# Antibody Fv design against a Mycolicibacterium phosphopantetheine-binding protein

A tryptophan near the N-terminus marks this site on the target, a phosphopantetheine-binding protein from Mycolicibacterium. The starting antibody Fv surrounds its ring with both VH and VL.

Target: MRGSEPPRLGSWALAAEPTVAQPVSEPDSSGDAYCPPATLIEQIVASIYAEVLGVDRVGVEESFFDSGGDSISAMRAIAAINAALDVELTVLTLFESPSVRSLAQQLENTPAQ

Starting Fv: VH: EVKLQQSGAELVKPGASVKLSCTASGFPDLNYFIHWVKQRPGQGLEWIGRILVRFSSTKYDPKFQGKATITVDMYSNIAYLRLTSLTSEDTAVYYCGRVGSEGYIDLWGAGTTVTVSS VL: DIELTQSPSSVPVTLGESVSISCRSSTSLLYSDGYNQLYWFLQRPGQSPQLLIYYASNRFSGVSDRFSGSGSGTDFTLRISRVEAGDFGVYYCLQMLDLPLTFGSGTKLEIK

Modelled complex:
Amino acid sequence: MRGSEPPRLGSWALAAEPTVAQPVSEPDSSGDAYCPPATLIEQIVASIYAEVLGVDRVGVEESFFDSGGDSISAMRAIAAINAALDVELTVLTLFESPSVRSLAQQLENTPAQ
Amino acid sequence: EVKLQQSGAELVKPGASVKLSCTASGFPDLNYFIHWVKQRPGQGLEWIGRILVRFSSTKYDPKFQGKATITVDMYSNIAYLRLTSLTSEDTAVYYCGRVGSEGYIDLWGAGTTVTVSS
Amino acid sequence: DIELTQSPSSVPVTLGESVSISCRSSTSLLYSDGYNQLYWFLQRPGQSPQLLIYYASNRFSGVSDRFSGSGSGTDFTLRISRVEAGDFGVYYCLQMLDLPLTFGSGTKLEIK
Repeated sequence: MRGSEPPRLGSWALAAEPTVAQPVSEPDSSGDAYCPPATLIEQIVASIYAEVLGVDRVGVEESFFDSGGDSISAMRAIAAINAALDVELTVLTLFESPSVRSLAQQLENTPAQ
Repeated sequence: EVKLQQSGAELVKPGASVKLSCTASGFPDLNYFIHWVKQRPGQGLEWIGRILVRFSSTKYDPKFQGKATITVDMYSNIAYLRLTSLTSEDTAVYYCGRVGSEGYIDLWGAGTTVTVSS
Repeated sequence: DIELTQSPSSVPVTLGESVSISCRSSTSLLYSDGYNQLYWFLQRPGQSPQLLIYYASNRFSGVSDRFSGSGSGTDFTLRISRVEAGDFGVYYCLQMLDLPLTFGSGTKLEIK
């Protein structure tokens, strides 16, 4: 376990309503493969992935789809990212860059508004 | 050394507008939030809103929609708070605060005093 | 809006004493990841706020271990042991769970 990992961001950073809930599960790869978010954009994307997938955390190298995502939840994740960041991604972007890290890199290359 | 430097005090008349600045220096990138907080004389802290600098993405307390506008010039790393239609209720100190990857406000500017006087 | 109620509104304290400050939230601040989105700040006279405690119980870097935060859900406490001259000012709790962000009304710590 990585003791200095920051918690997920609240609704002030995201577009979703606040969730007053118990953690639903440990991440699927809670063993030696977990890689926590390193940048703020990674934290935002990871928080959205975790919320949409119903898990308490998502490592940045894990594919959205290997973590239990499907095309419906992918559409929900993209909508939430667009609302949180005021950007215009399509669901195709998530299919092409399905991990938190790869999607965050796409976002970090987006021109500033 | 990382810091937030706020613009100087403003003395303005009712009905006018004012634009306050908060300059970020020593930050490695554009991936941070700037929050704005109001404090009336002798009173507590009141959150106005925040901007995610990289995307100019804002959220506001509904009580400040129409009163306050938060913008950023990301090339100079200056965040702005514009207040319009000023009244005596807008007399306050306005603080900016930063949130980085840790997810909490860990750095504050020294505040800008706005005095609305006829 | 999430309402934070701080008590007491002020407390006179002699140097070296210990004091507890309460913050009660109108709704649970325990987020789905198991962390409370509750923060404590000190504002000394004439200064901007400074962070003391994040996630209800974690001391911010450089903050004395005389400060400790506790509580979960709706009831939170800041304890200050062996009060020093630099501890006087107003203490605020802040919730960062839901929009709009809201502060408690403040607890003023003053020399007795």

All structures and outcomes here are computed, with nothing measured at the bench. Numbering is sequential along each chain. Binder residues are labelled VH or VL, and all others belong to the target. Each mutant is built on the current lead and compared with it, and its replacements carry forward only if it takes over.

## 1. VH F33D / VL S32P

VH F33, in CDR-H1, rests against target W12, A13 and L40, while VL S32, in CDR-L1, hydrogen-bonds to R8. The mutant's predicted grip on the target loosens sharply.

No reliable pose emerges. Burying a carboxylate among nonpolar side chains is probably costly, though proline could also distort CDR-L1.

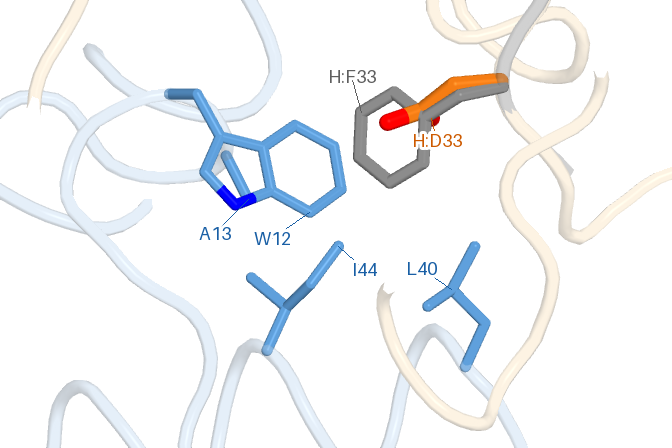
VH F33D is overlaid on the earlier pose, with the old side chain gray, the new one orange and target W12, A13, L40 and I44 blue. These views use one predicted model apiece and draw its polar contacts as dashes; the description keeps to bonds found in a majority of the models.

## 2. VH R54Y / VL L97Q

VH R54, in CDR-H2, touches target E108 and hydrogen-bonds to its backbone. VL L97, in CDR-L3, touches P18 and bonds to S11 through its own backbone. The complex is likely looser than with the current lead.

The tyrosine keeps the E108 contacts, but the glutamine loses P18 and the backbone-to-backbone bond with S11. Those losses, or the missing positive charge near E108, may be responsible.

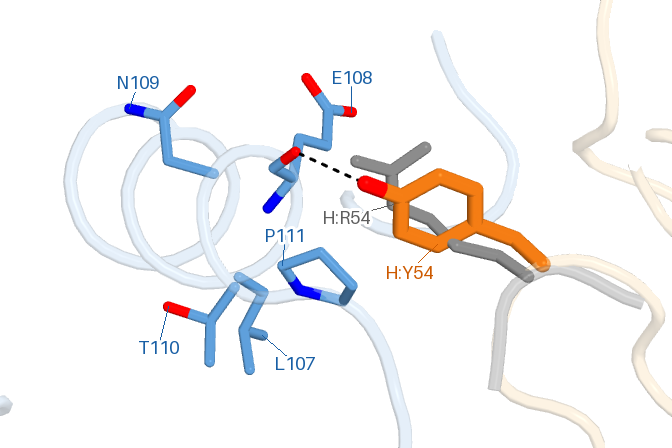
VH R54Y is shown with target L107 through P111.

## 3. VH Y32L / VH R54F

VH Y32 grazes target L40, and VH R54 bonds to the E108 backbone. Computed against the current lead, the outcome is strongly negative for binding.

The mutant cannot be placed with confidence. Phenylalanine lacks arginine's charge and hydrogen-bond donors, while leucine may support CDR-H1 less well than tyrosine.

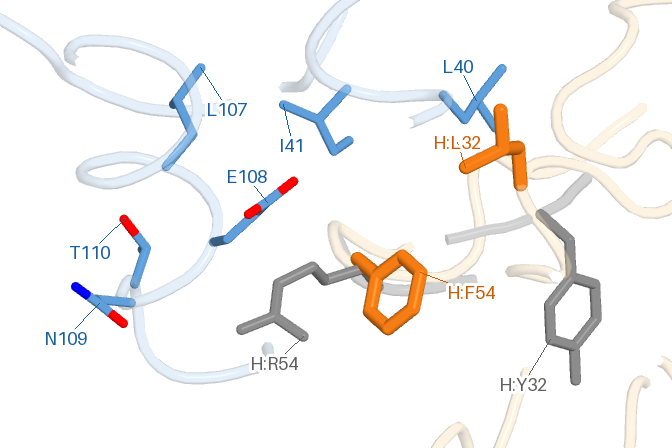
VH Y32L/R54F is overlaid on the earlier pose near target L40, I41 and E108.

## 4. VL S28T / VL G34D

Neither original CDR-L1 residue makes lasting contact with the target. Introduced into the current lead, the pair produces a large predicted loss in binding.

The pose is uncertain, and contacts do not explain the result. Glycine may allow a loop shape that aspartate disfavors.

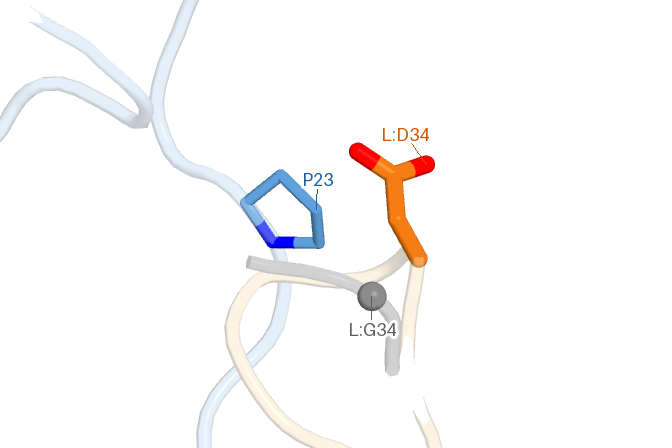
VL G34D is overlaid on the earlier pose with target P23.

## 5. VH G103N / VL L99N

VH G103, in CDR-H3, brushes target L9 and W12. VL L99, in CDR-L3, lies against W12, and its backbone bonds to S11. The modelled grip loosens greatly.

There is no dependable pose to inspect. Asparagine could crowd the space that glycine leaves, or make the surroundings of W12 too polar.

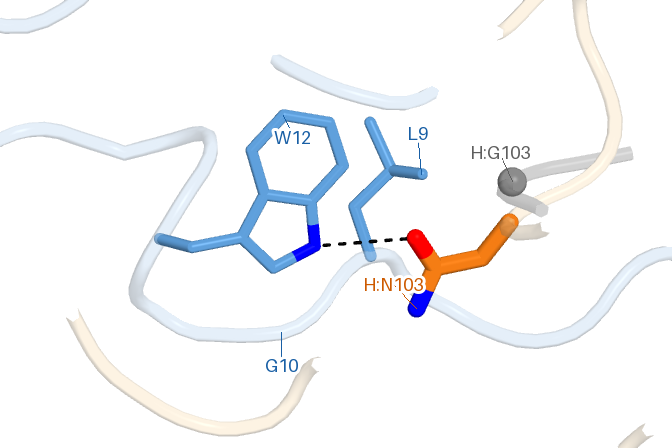
VH G103N is shown with target L9, G10 and W12.

## 6. VH N31W / VH S57F

VH N31 touches target I41. VH S57 sits against L85 and D86, hydrogen-bonding to D86 and the A84 backbone. The complex is likely much looser than with the current lead.

No clear binding mode is predicted. Phenylalanine removes serine's hydroxyl, and either new ring may be too bulky.

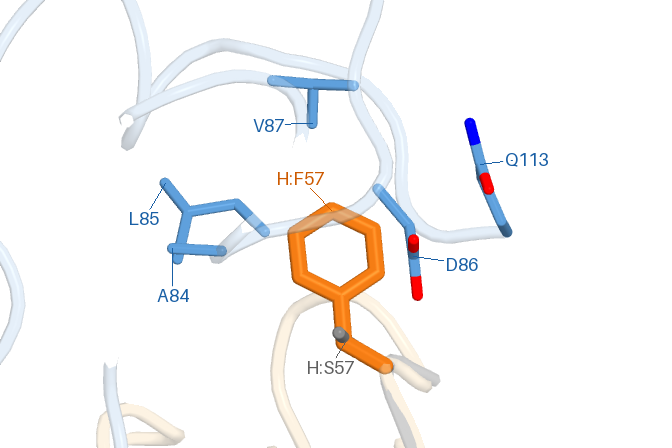
VH S57F is overlaid on the earlier pose near target A84 through V87.

## 7. VH S101D / VL S32V

The backbone of VH S101, in CDR-H3, bonds to target Q43, and VL S32 bonds to R8. The computed outcome is positive for binding, and this mutant becomes the current lead.

VH D101 keeps the Q43 bond, meets T39 and hydrogen-bonds to the L40 backbone. L40 begins a helix, where exposed backbone amides plausibly suit a carboxylate. VL V32 trades its hydrogen bond for packing against R8, so either replacement could contribute.

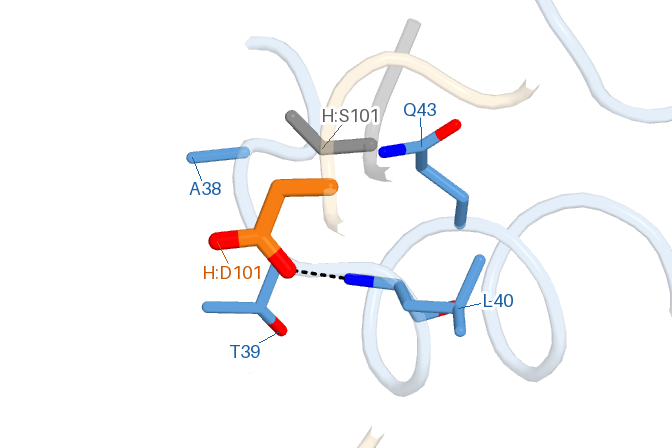
VH S101D is shown with target A38, T39, L40 and Q43.

## 8. VH N31L / VH D101S / VL V32R / VL L99S

VH N31 touches target I41 and E108, and VH D101 engages T39, L40 and Q43. VL V32 and VL L99 lean on R8 and W12, respectively. Together, the replacements produce a large loss in predicted binding.

VH L31 reaches L40 and I41, while VH S101 keeps only the Q43 bond. VL R32 puts a positive charge beside R8, and VL S99 still meets W12, but with a small polar side chain. Charge repulsion and the lost helix contact are both plausible causes.

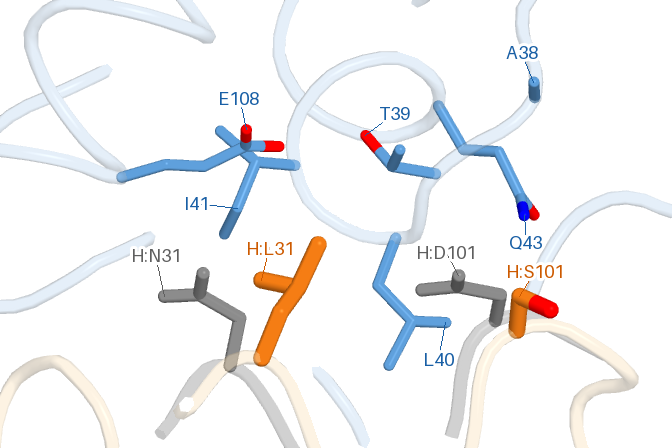
VH N31L/D101S is shown with target T39, L40, I41, Q43 and E108.

## 9. VH V99T / VH G100A / VL Q37L / VL L101P

VH V99 and VL L101 flank target W12 from CDR-H3 and CDR-L3. VH G100 only skims L40, as VL Q37 does R8. The predicted grip tightens greatly, making this the current lead.

VL L37, VL Y35 and VL Y55 now press against R8, and VL D33 forms a salt bridge with it. VL P101 stays against W12, while VH T99 and VH A100 make only glancing contact. Better enclosure of R8 probably explains the gain, although no single replacement can be credited.

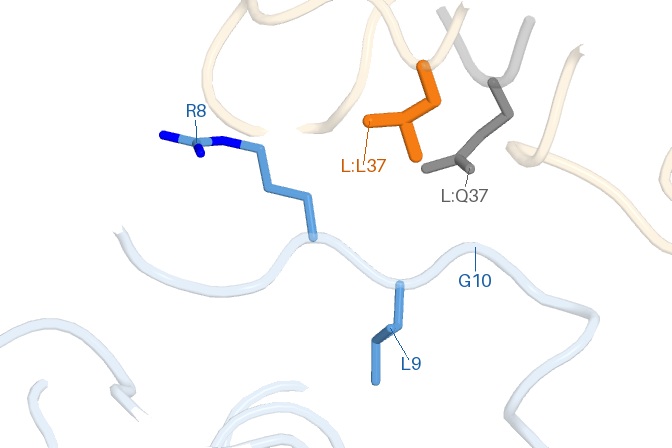
VL Q37L is shown with target R8, L9 and G10.

## 10. VH D101N / VL Y35R

VH D101 touches target T39 and bonds to the L40 backbone, while VL Y35 lies along R8. The complex is likely far looser than with the current lead.

The pose shifts: VH N101 loses the L40 bond, and VL R35 leaves R8 to graze A16 and E17. A neutral amide may suit the helix end less well, and R8 may repel the new arginine.

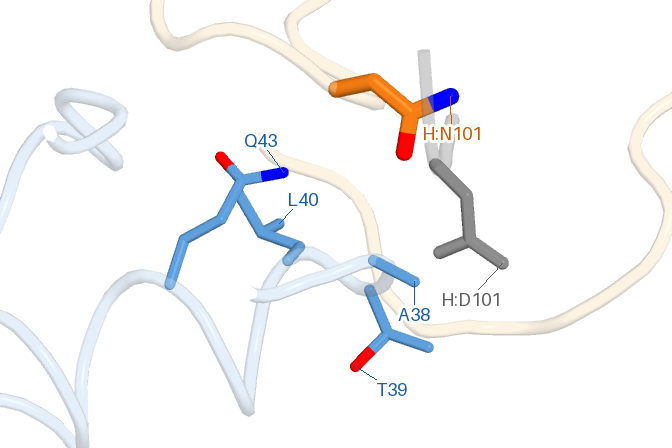
VH D101N is shown with target A38, T39, L40 and Q43.

## 11. VH F55W / VL Y39V

VH F55, in CDR-H2, sits on the nonpolar patch of target L85, V87 and L107. VL Y39 just reaches R8. Against the current lead, the computed outcome is strongly negative for binding.

VH W55 adds I41 and A112, but neighboring VH R54 loses its bonds to the E108 and T110 backbones. VL V39 makes no lasting contact. The larger ring may displace CDR-H2, or valine may weaken support beneath the binding loops.

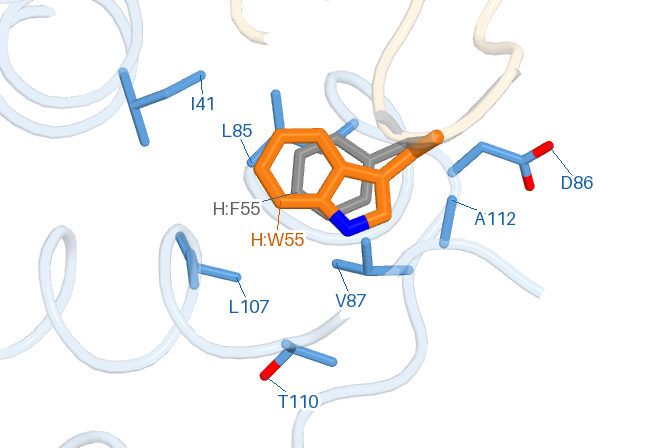
VH F55W is shown with target I41, L85, V87, L107 and A112.

## 12. VL Y31Q / VL L99I

VL Y31 covers target R8 and L9 and hydrogen-bonds to Q43 and the L9 backbone. VL L99 contacts S11 and W12. In the current lead, these replacements produce a predicted loss in binding.

VL Q31 retains only the L9 bond, whereas VL I99 preserves leucine's contacts. Loss of the aromatic ring therefore seems the likelier cause.

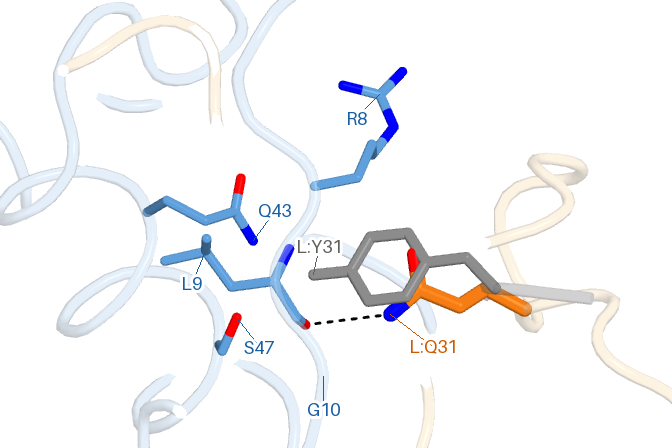
VL Y31Q is shown with target R8, L9, G10 and Q43.

## 13. VH F33Y / VL L99F

VH F33 rests against target W12, A13 and L40. VL L99 touches W12 and bonds to S11 through its backbone. The modelled grip tightens, and this mutant becomes the current lead.

Both positions keep their contacts. VH Y33 adds a hydrogen bond to the A13 backbone, VL F99 also lies against S11, and VH K59 now engages S11 and W12. The pair appears to fit this short helix more closely.

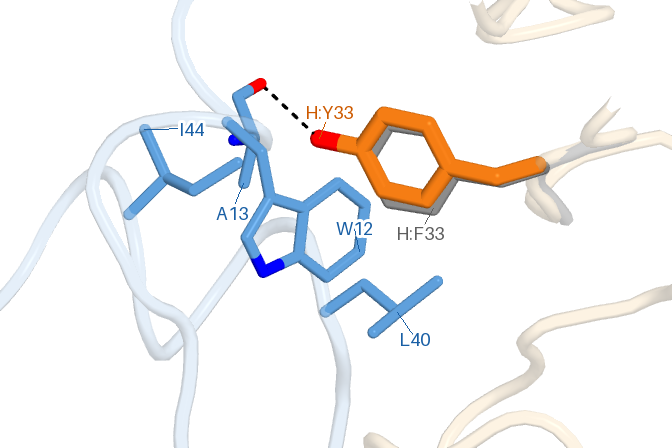
VH F33Y is shown with target W12, A13, L40 and I44.

## 14. VH S57D / VL Y31F

VH S57 hydrogen-bonds to target D86, while VL Y31 covers R8 and L9 and bonds to the L9 backbone. The complex is likely much looser than with the current lead.

No trustworthy pose results. Aspartate may repel D86, and phenylalanine lacks the hydroxyl needed for the L9 bond.

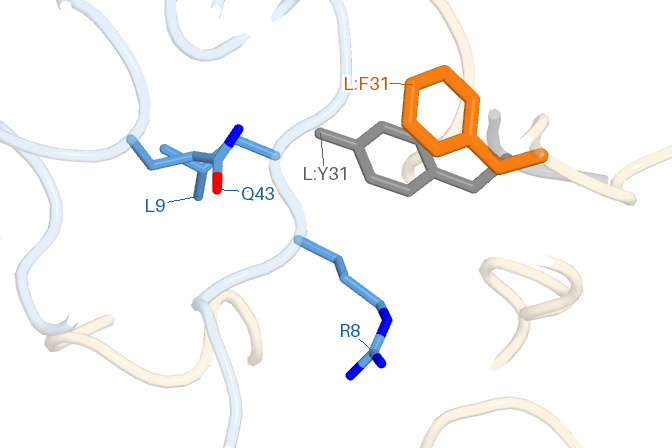
VL Y31F is overlaid on the earlier pose near target R8, L9 and Q43.

## 15. VL Y35I / VL F99R

VL Y35 lines target R8, and VL F99 contacts S11 and W12. The computed outcome is heavily negative for binding.

The new contacts cannot be assigned reliably. Both replacements remove aromatic surface, and arginine may bring a poorly tolerated charge next to W12.

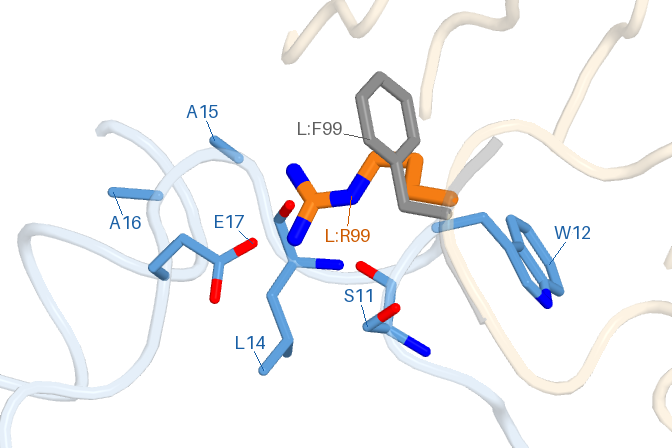
VL F99R is overlaid on the earlier pose near target S11, W12, L14 and A15.

## The best design

Mutant 13 is the best overall, with far better predicted binding than the start and a confidently modelled interface. It carries VH F33Y/V99T/G100A/S101D and VL S32V/Q37L/L99F/L101P.

Final Fv: VH: EVKLQQSGAELVKPGASVKLSCTASGFPDLNYYIHWVKQRPGQGLEWIGRILVRFSSTKYDPKFQGKATITVDMYSNIAYLRLTSLTSEDTAVYYCGRTADEGYIDLWGAGTTVTVSS VL: DIELTQSPSSVPVTLGESVSISCRSSTSLLYVDGYNLLYWFLQRPGQSPQLLIYYASNRFSGVSDRFSGSGSGTDFTLRISRVEAGDFGVYYCLQMLDFPPTFGSGTKLEIK

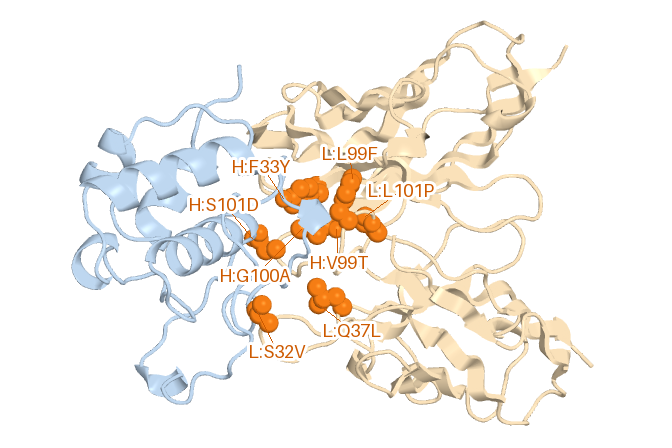
The final complex is shown with the target pale blue, the binder pale orange and side chains that differ from the start as orange spheres.

## What this target wants from a binder

No replacement is tested alone, so preferences at single positions are inferences. The predictions chiefly favor enclosing target W12 and R8. For W12, that means rings at VH Y33, VH H35, VL F99 and VL P101, with hydrogen bonds to the nearby target backbone. For R8, it means an acid at VL D33 amid the aromatic and aliphatic surfaces of VL Y31, VL Y35, VL L37 and VL Y55.

Elsewhere, they favor a carboxylate at VH D101 for the helix starting at L40, and a phenyl ring at VH F55 for the L85, V87 and L107 patch. VH R54 supplies a charged donor for the E108 backbone, and VH S57 a small hydroxyl for D86.

They disfavor positive charge beside R8, negative charge beside D86, and strongly polar replacements for the hydrophobic residues around W12. Mutants that add bulk at VH F55 or VH S57, or replace VL G34 or VH G103, are also predicted to bind much more weakly.